Mutating a nanobody against a Streptomyces regulator

The starting design is a 124-residue nanobody set against a predicted transcriptional regulator from Streptomyces, or possibly one domain of it.

Target: MRPLGELEAEIMNRLWTWGRPATARDVLVDLGRTRSIAYSTVKTVAEILHRKGLLRREKQGRAWLYEPTCTRQQYTASLMQDALGDNPDPAGALLSFVERMSADEVEALRSALRAAKRRSGT

Starting nanobody: QVQLQESGGGLVQAGGSLRLSCAASGRTVRNYAMGWFRQAPGKEREFVAAVNQFSDNTYYADSVKGRFTISRDNAKNTVFLQMNSLKPEDTAVYYCAGSRFVGDLYSPENVRYWGKGTQVTVSS

Predicted structure:
């Protein structure tokens, strides 16, 4: 399993939150509110995310306009799928995960399972 | 564990077409980058084509661009490679490949899942 680096995650989280395409400069302006960071560093990491297939890009004038290829939920689901795939006892891992859930989270899970079961027909 | 099984290889004359299929089993590959590599005799395994893990974006080696088309059918957990205008230099064993990120499919060392391969032979 290979999680996102710190700056990769900060860029993805902003783009997911904004819900619209944005440039590396848009990201830099927002990141600059809490930290000192070079424009070239933001551009480089955005291009790494594009090469990974997590961002798509389109030319807008002289700059790239970036947009996530997935939702935050889809990305999170892919991490969960990876973690289960690496575990020799995925049923045991799921049980432990559920045991740490709140009552509201358990109810949300039950609802999701009912929806998934209806699609599978079992 | 994901198991990948290729089919559709064979012998074809130059200029002809073949369609390769890669069926995945064990787990869904819906959120995985999927692709194809090939290995000709005496050569290293090389990238051919890939499709993004979350979108329909596709990527091709320069040598096959415009002739090959990769696609996926998530309902069937299957990836396809349509190969048109085949040339003798396309002769190789073709391998289905899967990884978490499409960037991992440009180097064989980063590929997470490999198929067993299917032979494609293009006669002149």
């Amino acid at each position: 399993m290979r999680p996102l680096g710190e700056l990769e995650a900060e860029i993805m989280n902003r783009l997911w939150t904004w819900g619209r395409p944005a440039t590396a400069r848009d990201v830099l302006v927002d990141l600059g509110r809490t930290r000192s960071i070079a424009y070239s560093t933001v551009k480089t990491v955005a291009e790494i995310l594009h090469r990974k297939g997590l961002l798509r890009r389109e030319k807008q004038g002289r700059a790239w306009l970036y947009e996530p290829t997935c939702t935050r939920q889809q990305y999170t689901a892919s991490l969960m799928q990876d973690a289960l795939g690496d575990n020799p006892d995925p049923a045991g891992a799921l049980l432990s995960f559920v045991e740490r859930m709140s009552a509201d989270e358990v109810e949300a899970l039950r609802s999701a399972l009912r929806a998934a079961k209806r699609r599978s027909g079992t | 564990q994901v198991q990948l099984q290729e089919s559709g290889g064979g012998l074809v004359q130059a200029g002809g077409s073949l369609r390769l299929s890669c069926a995945a089993s064990g787990r869904t590959v819906r959120n995985y980058a999927m692709g194809w590599f090939r290995q000709a005799p005496g050569k290293e395994r090389e990238f051919v084509a890939a499709v993004n893990q979350f979108s329909d974006n596709t990527y091709y080696a320069d040598s096959v661009k415009g002739r090959f088309t990769i696609s996926r059918d998530n309902a069937k957990n299957t990836v396809f490679l349509q190969m048109n205008s085949l040339k003798p230099e396309d002769t190789a064993v073709y391998y289905c490949a899967g990884s978490r990120f499409v960037g991992d499919l440009y180097s064989p060392e980063n590929v997470r899942y490999w198929g067993k391969g299917t032979q494609v032979t293009v006669s002149s």

Both chains are numbered sequentially, without an antibody scheme. The nanobody's CDR1 lies along a target helix bearing S78, Q81 and D82. CDR2 and CDR3 hydrogen-bond to the target backbone from R51 to G53, and CDR3 arginines pair with the target's D82 and D86.

Every structure and outcome here is a prediction, with no measured affinity behind it. Mutations are always in the binder, and each variant is compared with the reference, the best design so far.

1. Does the S55->T, D104->S variant enhance binding? No, it is predicted to reduce it. S55 in CDR2 only grazes the target's T69, and D104 in CDR3 has no lasting contact, yet the variant cannot be placed reliably. These sparse contacts do not explain the loss.

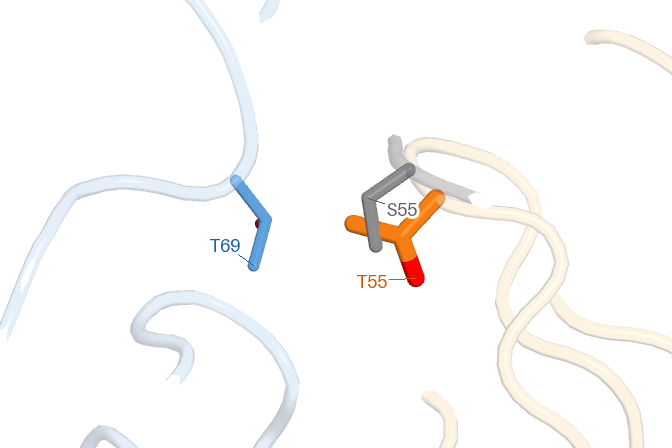
S55->T beside the target's T69, with the old side chain gray, the new one orange and target residues blue. Throughout, dashed lines are the polar contacts of just the one model drawn; a bond that most other predictions lack is treated as absent in the text.

2. Should T28->G, F54->G, G103->V bind worse than the reference? Yes, far worse by prediction, with no dependable pose. In CDR2, F54 nestles among the target's L54, T69, C70, Y75 and S78, and glycine would leave that space empty. The effect cannot be separated from trimming T28, which brushes the target's Q81, or crowding G103, whose backbone bonds to R51.

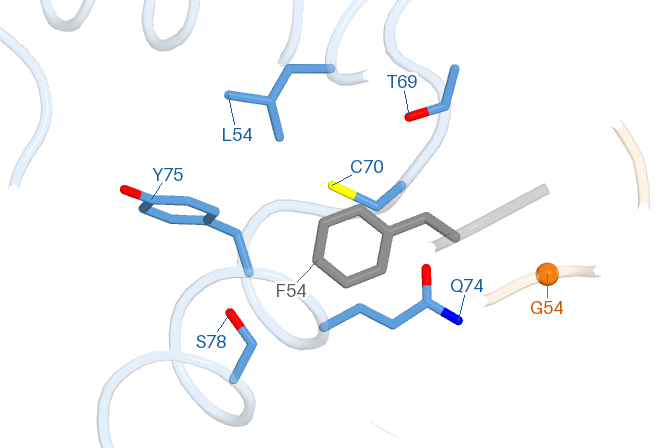
F54->G laid onto the earlier pose, with target L54, T69, C70, Y75 and S78.

3. True or false: G103->N with R112->H would favor binding. True, as computed, and this becomes the reference. In CDR3, N103 trades glycine's backbone bond for contact with the target's R51 and K52. H112 gives up salt bridges to D82 and D86 and rests against M1, while the binder's R27 picks up a bridge to D82. Neither mutation can take sole credit.

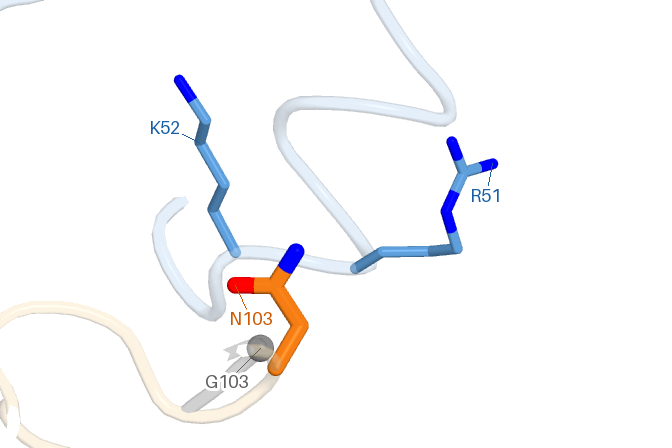
G103->N with target R51 and K52.

4. Real talk, is N31->K bad news for binding? Yes, predicted binding suffers badly. N31 in CDR1 lightly touches the target's Q74, S78 and Q81, and with lysine no convincing complex forms. A long, charged side chain probably fits poorly against this uncharged stretch of helix.

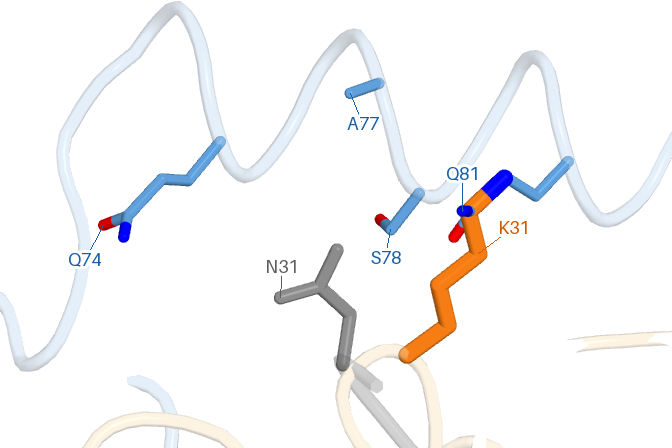
N31->K laid onto the earlier pose, with target Q74, S78 and Q81.

5. Does Q53->G, R100->N, D104->N strengthen binding? No, modelled binding falls sharply and the pose becomes uncertain. Q53 in CDR2 bonds to the target's K52 backbone, while D104 has no regular partner. R100 in CDR3 touches the target's M1 and L79, hydrogen-bonds to Y75 and pairs with D82. Short, neutral asparagine cannot supply that salt bridge, a plausible but unisolated cause.

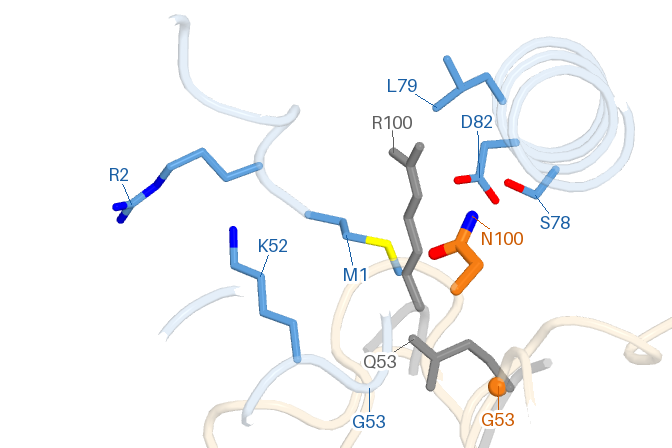
R100->N and Q53->G laid onto the earlier pose, with target M1, K52, G53, L79 and D82.

6. Would F54->H be expected to bind worse than the reference? Yes, much worse, with no trustworthy placement. Histidine keeps a ring but is smaller and more polar. Since nothing else changes, the pocket around the target's L54, C70 and Y75 appears to need phenylalanine's larger nonpolar face.

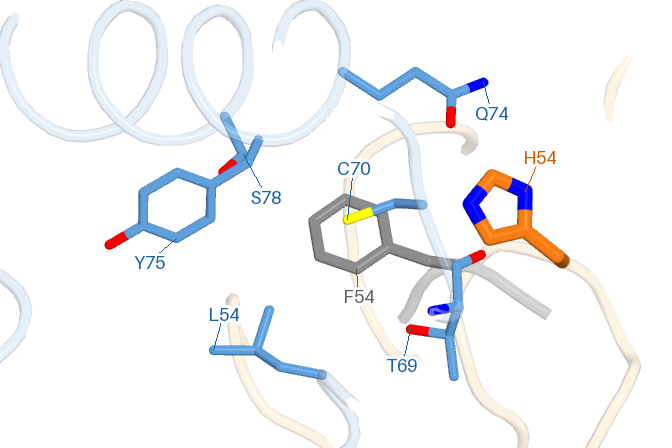
F54->H with target L54, T69, C70 and Y75.

7. True or false: F54->L with F101->Y would favor binding. False; the prediction strongly disfavors it and settles on no clear pose. Leucine is nonpolar but lacks the flat ring that occupies the pocket. Tyrosine adds a hydroxyl to the CDR3 ring lying against the target's K52 and L54. This variant alone cannot apportion blame.

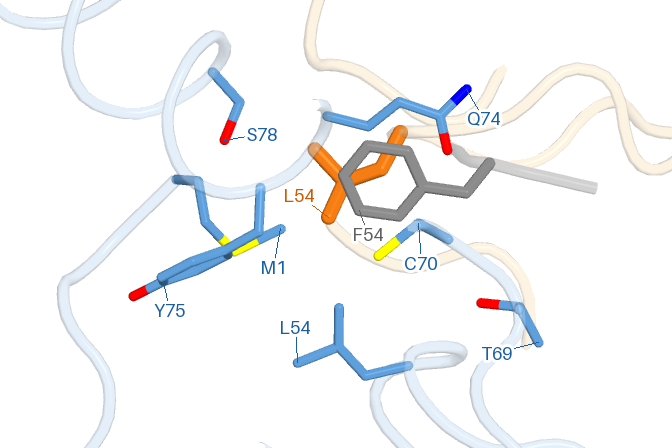
F54->L with target L54, C70, Y75 and S78.

8. Is Q53->F with F101->W bad news? Yes, computed binding suffers. F53 exchanges a hydrogen bond to the target's K52 for contact with L54, while W101 still meets both residues. The binder's F54 loses touch with the target's L54 and T69, and R27 loses its salt bridge. The bulkier rings may nudge their neighbors out of place.

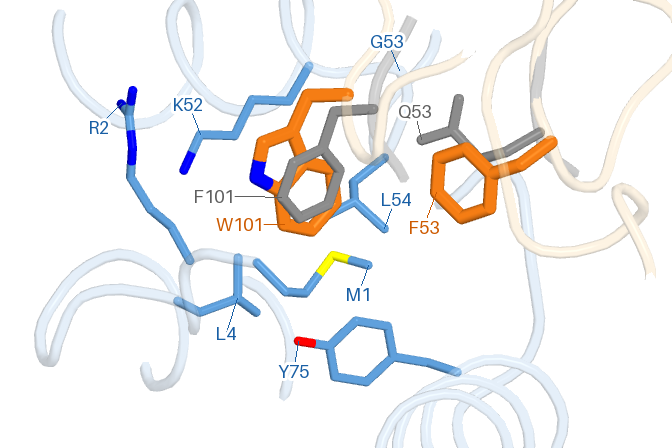
F101->W and Q53->F with target K52, G53, L54 and Y75.

9. Does Y32->L, F101->Y, H112->R enhance binding? Yes, it is predicted to, and all three mutations carry forward. L32 in CDR1 gives up tyrosine's hydrogen bond to the target's D82, but the restored R112 pairs with both D82 and D86. Y101 keeps its contacts with the target's K52 and L54 and adds a hydrogen bond to Y75. Credit is shared, though tolerance of Y101 points to F54->L as the trouble in variant 7.

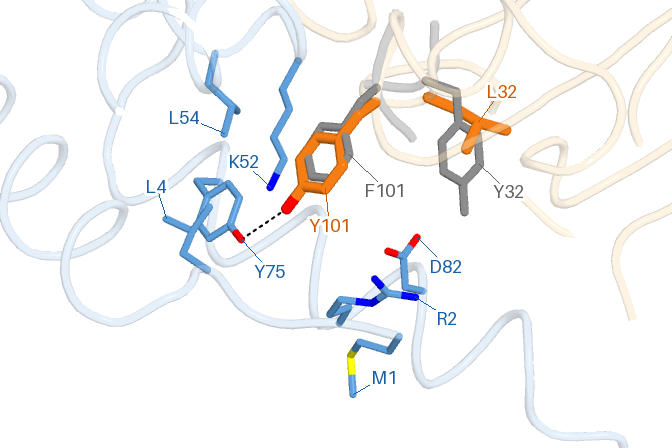
F101->Y and Y32->L with target K52, L54, Y75 and D82.

10. Should R30->H, Y101->T, R112->T bind worse than the reference? Yes, the modelled drop is large. T101 touches only the target's M1, abandoning K52, L54 and Y75. T112 loses both salt bridges, and H30 in CDR1 loses a faint contact with Q81. Since an earlier reference manages without R112, the missing ring is a likely contributor.

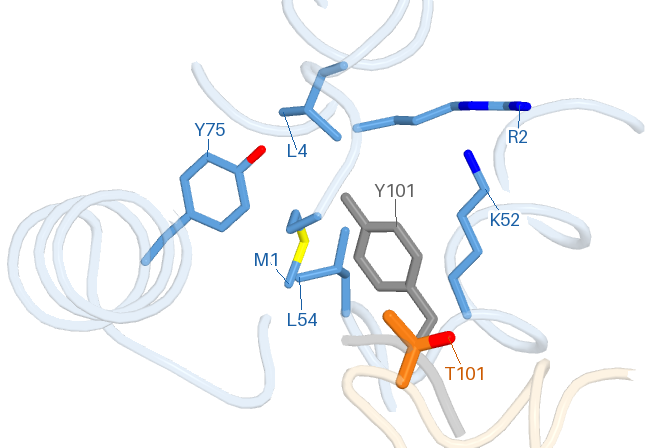
Y101->T with target M1, K52, L54 and Y75.

11. True or false: F54->M with R100->K would favor binding. False; it is expected to be far weaker, and its position is unresolved. Both swaps look conservative, but flexible methionine lacks a ring for the pocket. Lysine keeps the charge facing the target's D82 without arginine's reach or forked hydrogen bonding. Either could matter.

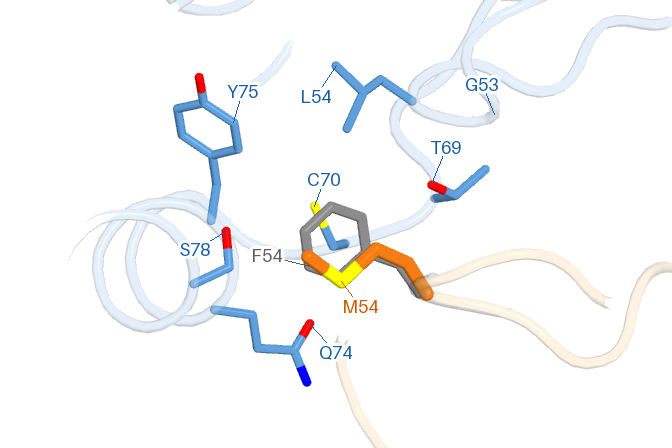
F54->M with target L54, C70, Y75 and S78.

12. Honestly, is N52->M, Y101->F, N103->G bad news? Yes, predicted binding plunges, leaving no credible pose. Methionine cannot reproduce the hydrogen bond from N52 in CDR2 to the target's G53 backbone. The reversions remove the hydroxyl bonded to Y75 and the side chain against R51 and K52. Both are compatible with the starting pose, so suspicion falls on M52.

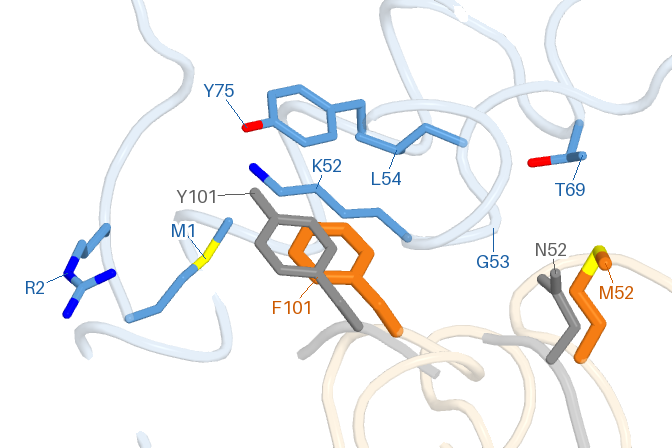
Y101->F and N52->M with target K52, G53, L54 and Y75.

13. Does N103->T, R112->V, Y113->P improve binding? No, it greatly reduces computed binding, and the nanobody has no reliable placement. Threonine puts a branched side chain beside the target's R51 and K52, and valine cannot pair with D82 or D86. Y113 only skims D86, but proline could distort the end of CDR3. These effects remain entangled.

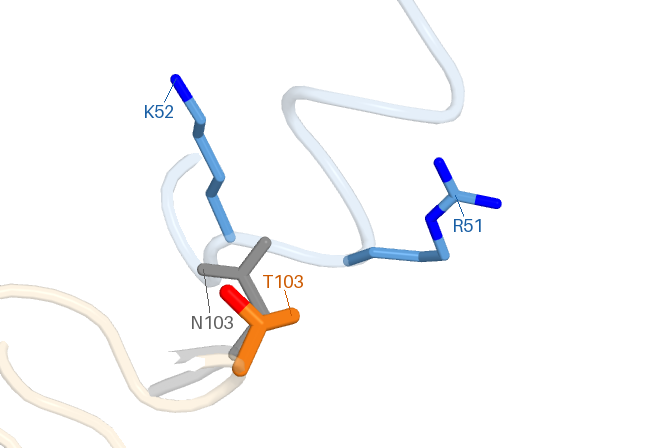
N103->T with target R51 and K52.

14. Should Q53->G bind worse than the reference? No, it is predicted to bind better and becomes the reference. Glycine gives up the bond to the target's K52 and the contact with G53. Elsewhere, the binder's R27 and T28 engage Q81, and S55 replaces F54 against T69. Glycine may let CDR2 settle more comfortably, which suggests the other mutations drive the loss in variant 5.

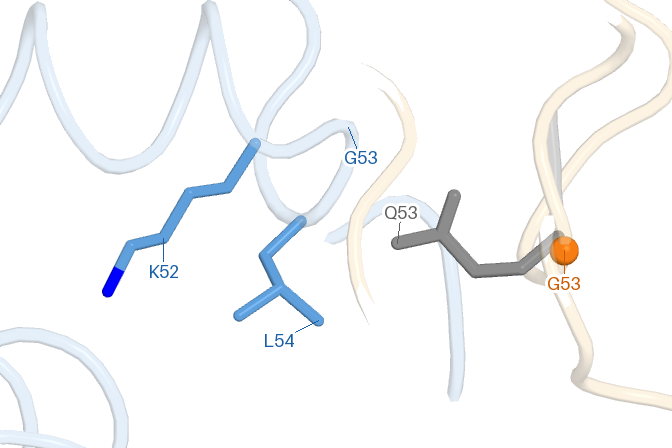
Q53->G with target K52, G53 and L54.

15. True or false: R30->W would favor binding. False; the prediction disfavors it. R30 merely brushes the target's Q81, whereas tryptophan spreads over A77, S78 and Q81. However, the binder's V2 loses contact with G85, and R27 loses its hydrogen bond to Q81, though T28 gains one. The added bulk seems to disturb more than it contributes.

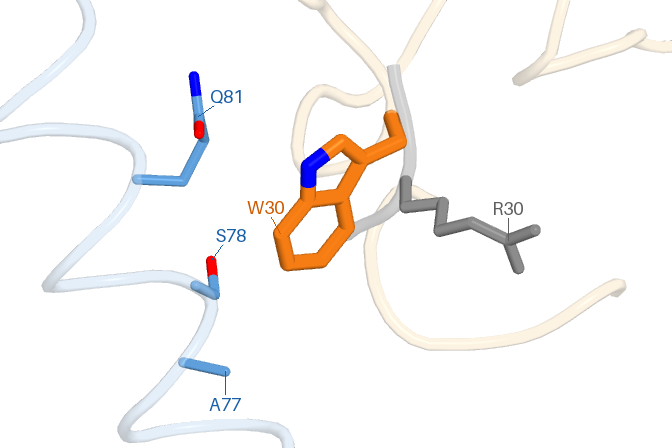
R30->W with target A77, S78 and Q81.

The best design overall is variant 14, carrying Y32->L, Q53->G, F101->Y and G103->N. It is predicted to bind far better than the start, with a confidently modelled interface.

Final nanobody: QVQLQESGGGLVQAGGSLRLSCAASGRTVRNLAMGWFRQAPGKEREFVAAVNGFSDNTYYADSVKGRFTISRDNAKNTVFLQMNSLKPEDTAVYYCAGSRYVNDLYSPENVRYWGKGTQVTVSS

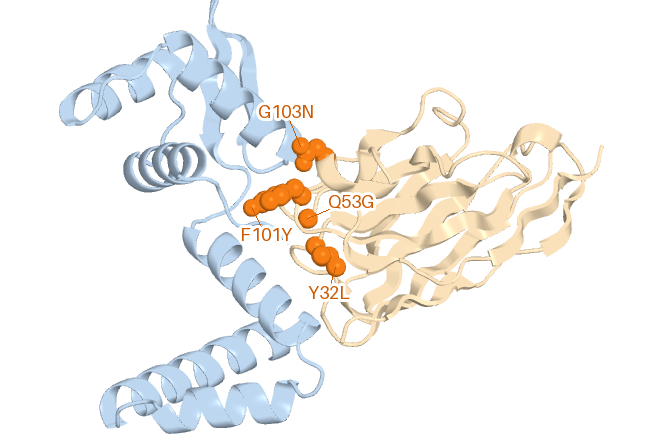
The final complex, with the target pale blue, the binder pale orange and side chains that differ from the start as orange spheres.

What does this target want? The predictions favor phenylalanine at binder position 54, among the target's L54, C70, Y75 and S78, and tyrosine at 101, against K52, L54 and Y75. They favor arginines at 27, 100 and 112 facing the acidic D82 and D86, although 112 can be histidine. Along the target's R51 to G53, the best design uses N52 and the V102 backbone for hydrogen bonds, N103 for close contact, and glycine at 53.

The clearest things to avoid are histidine at 54, lysine at 31 and tryptophan at 30. Evidence from combined mutations also argues against other replacements of F54, changing N52 or R100, shrinking Y101, and pairing bulky rings at 53 and 101.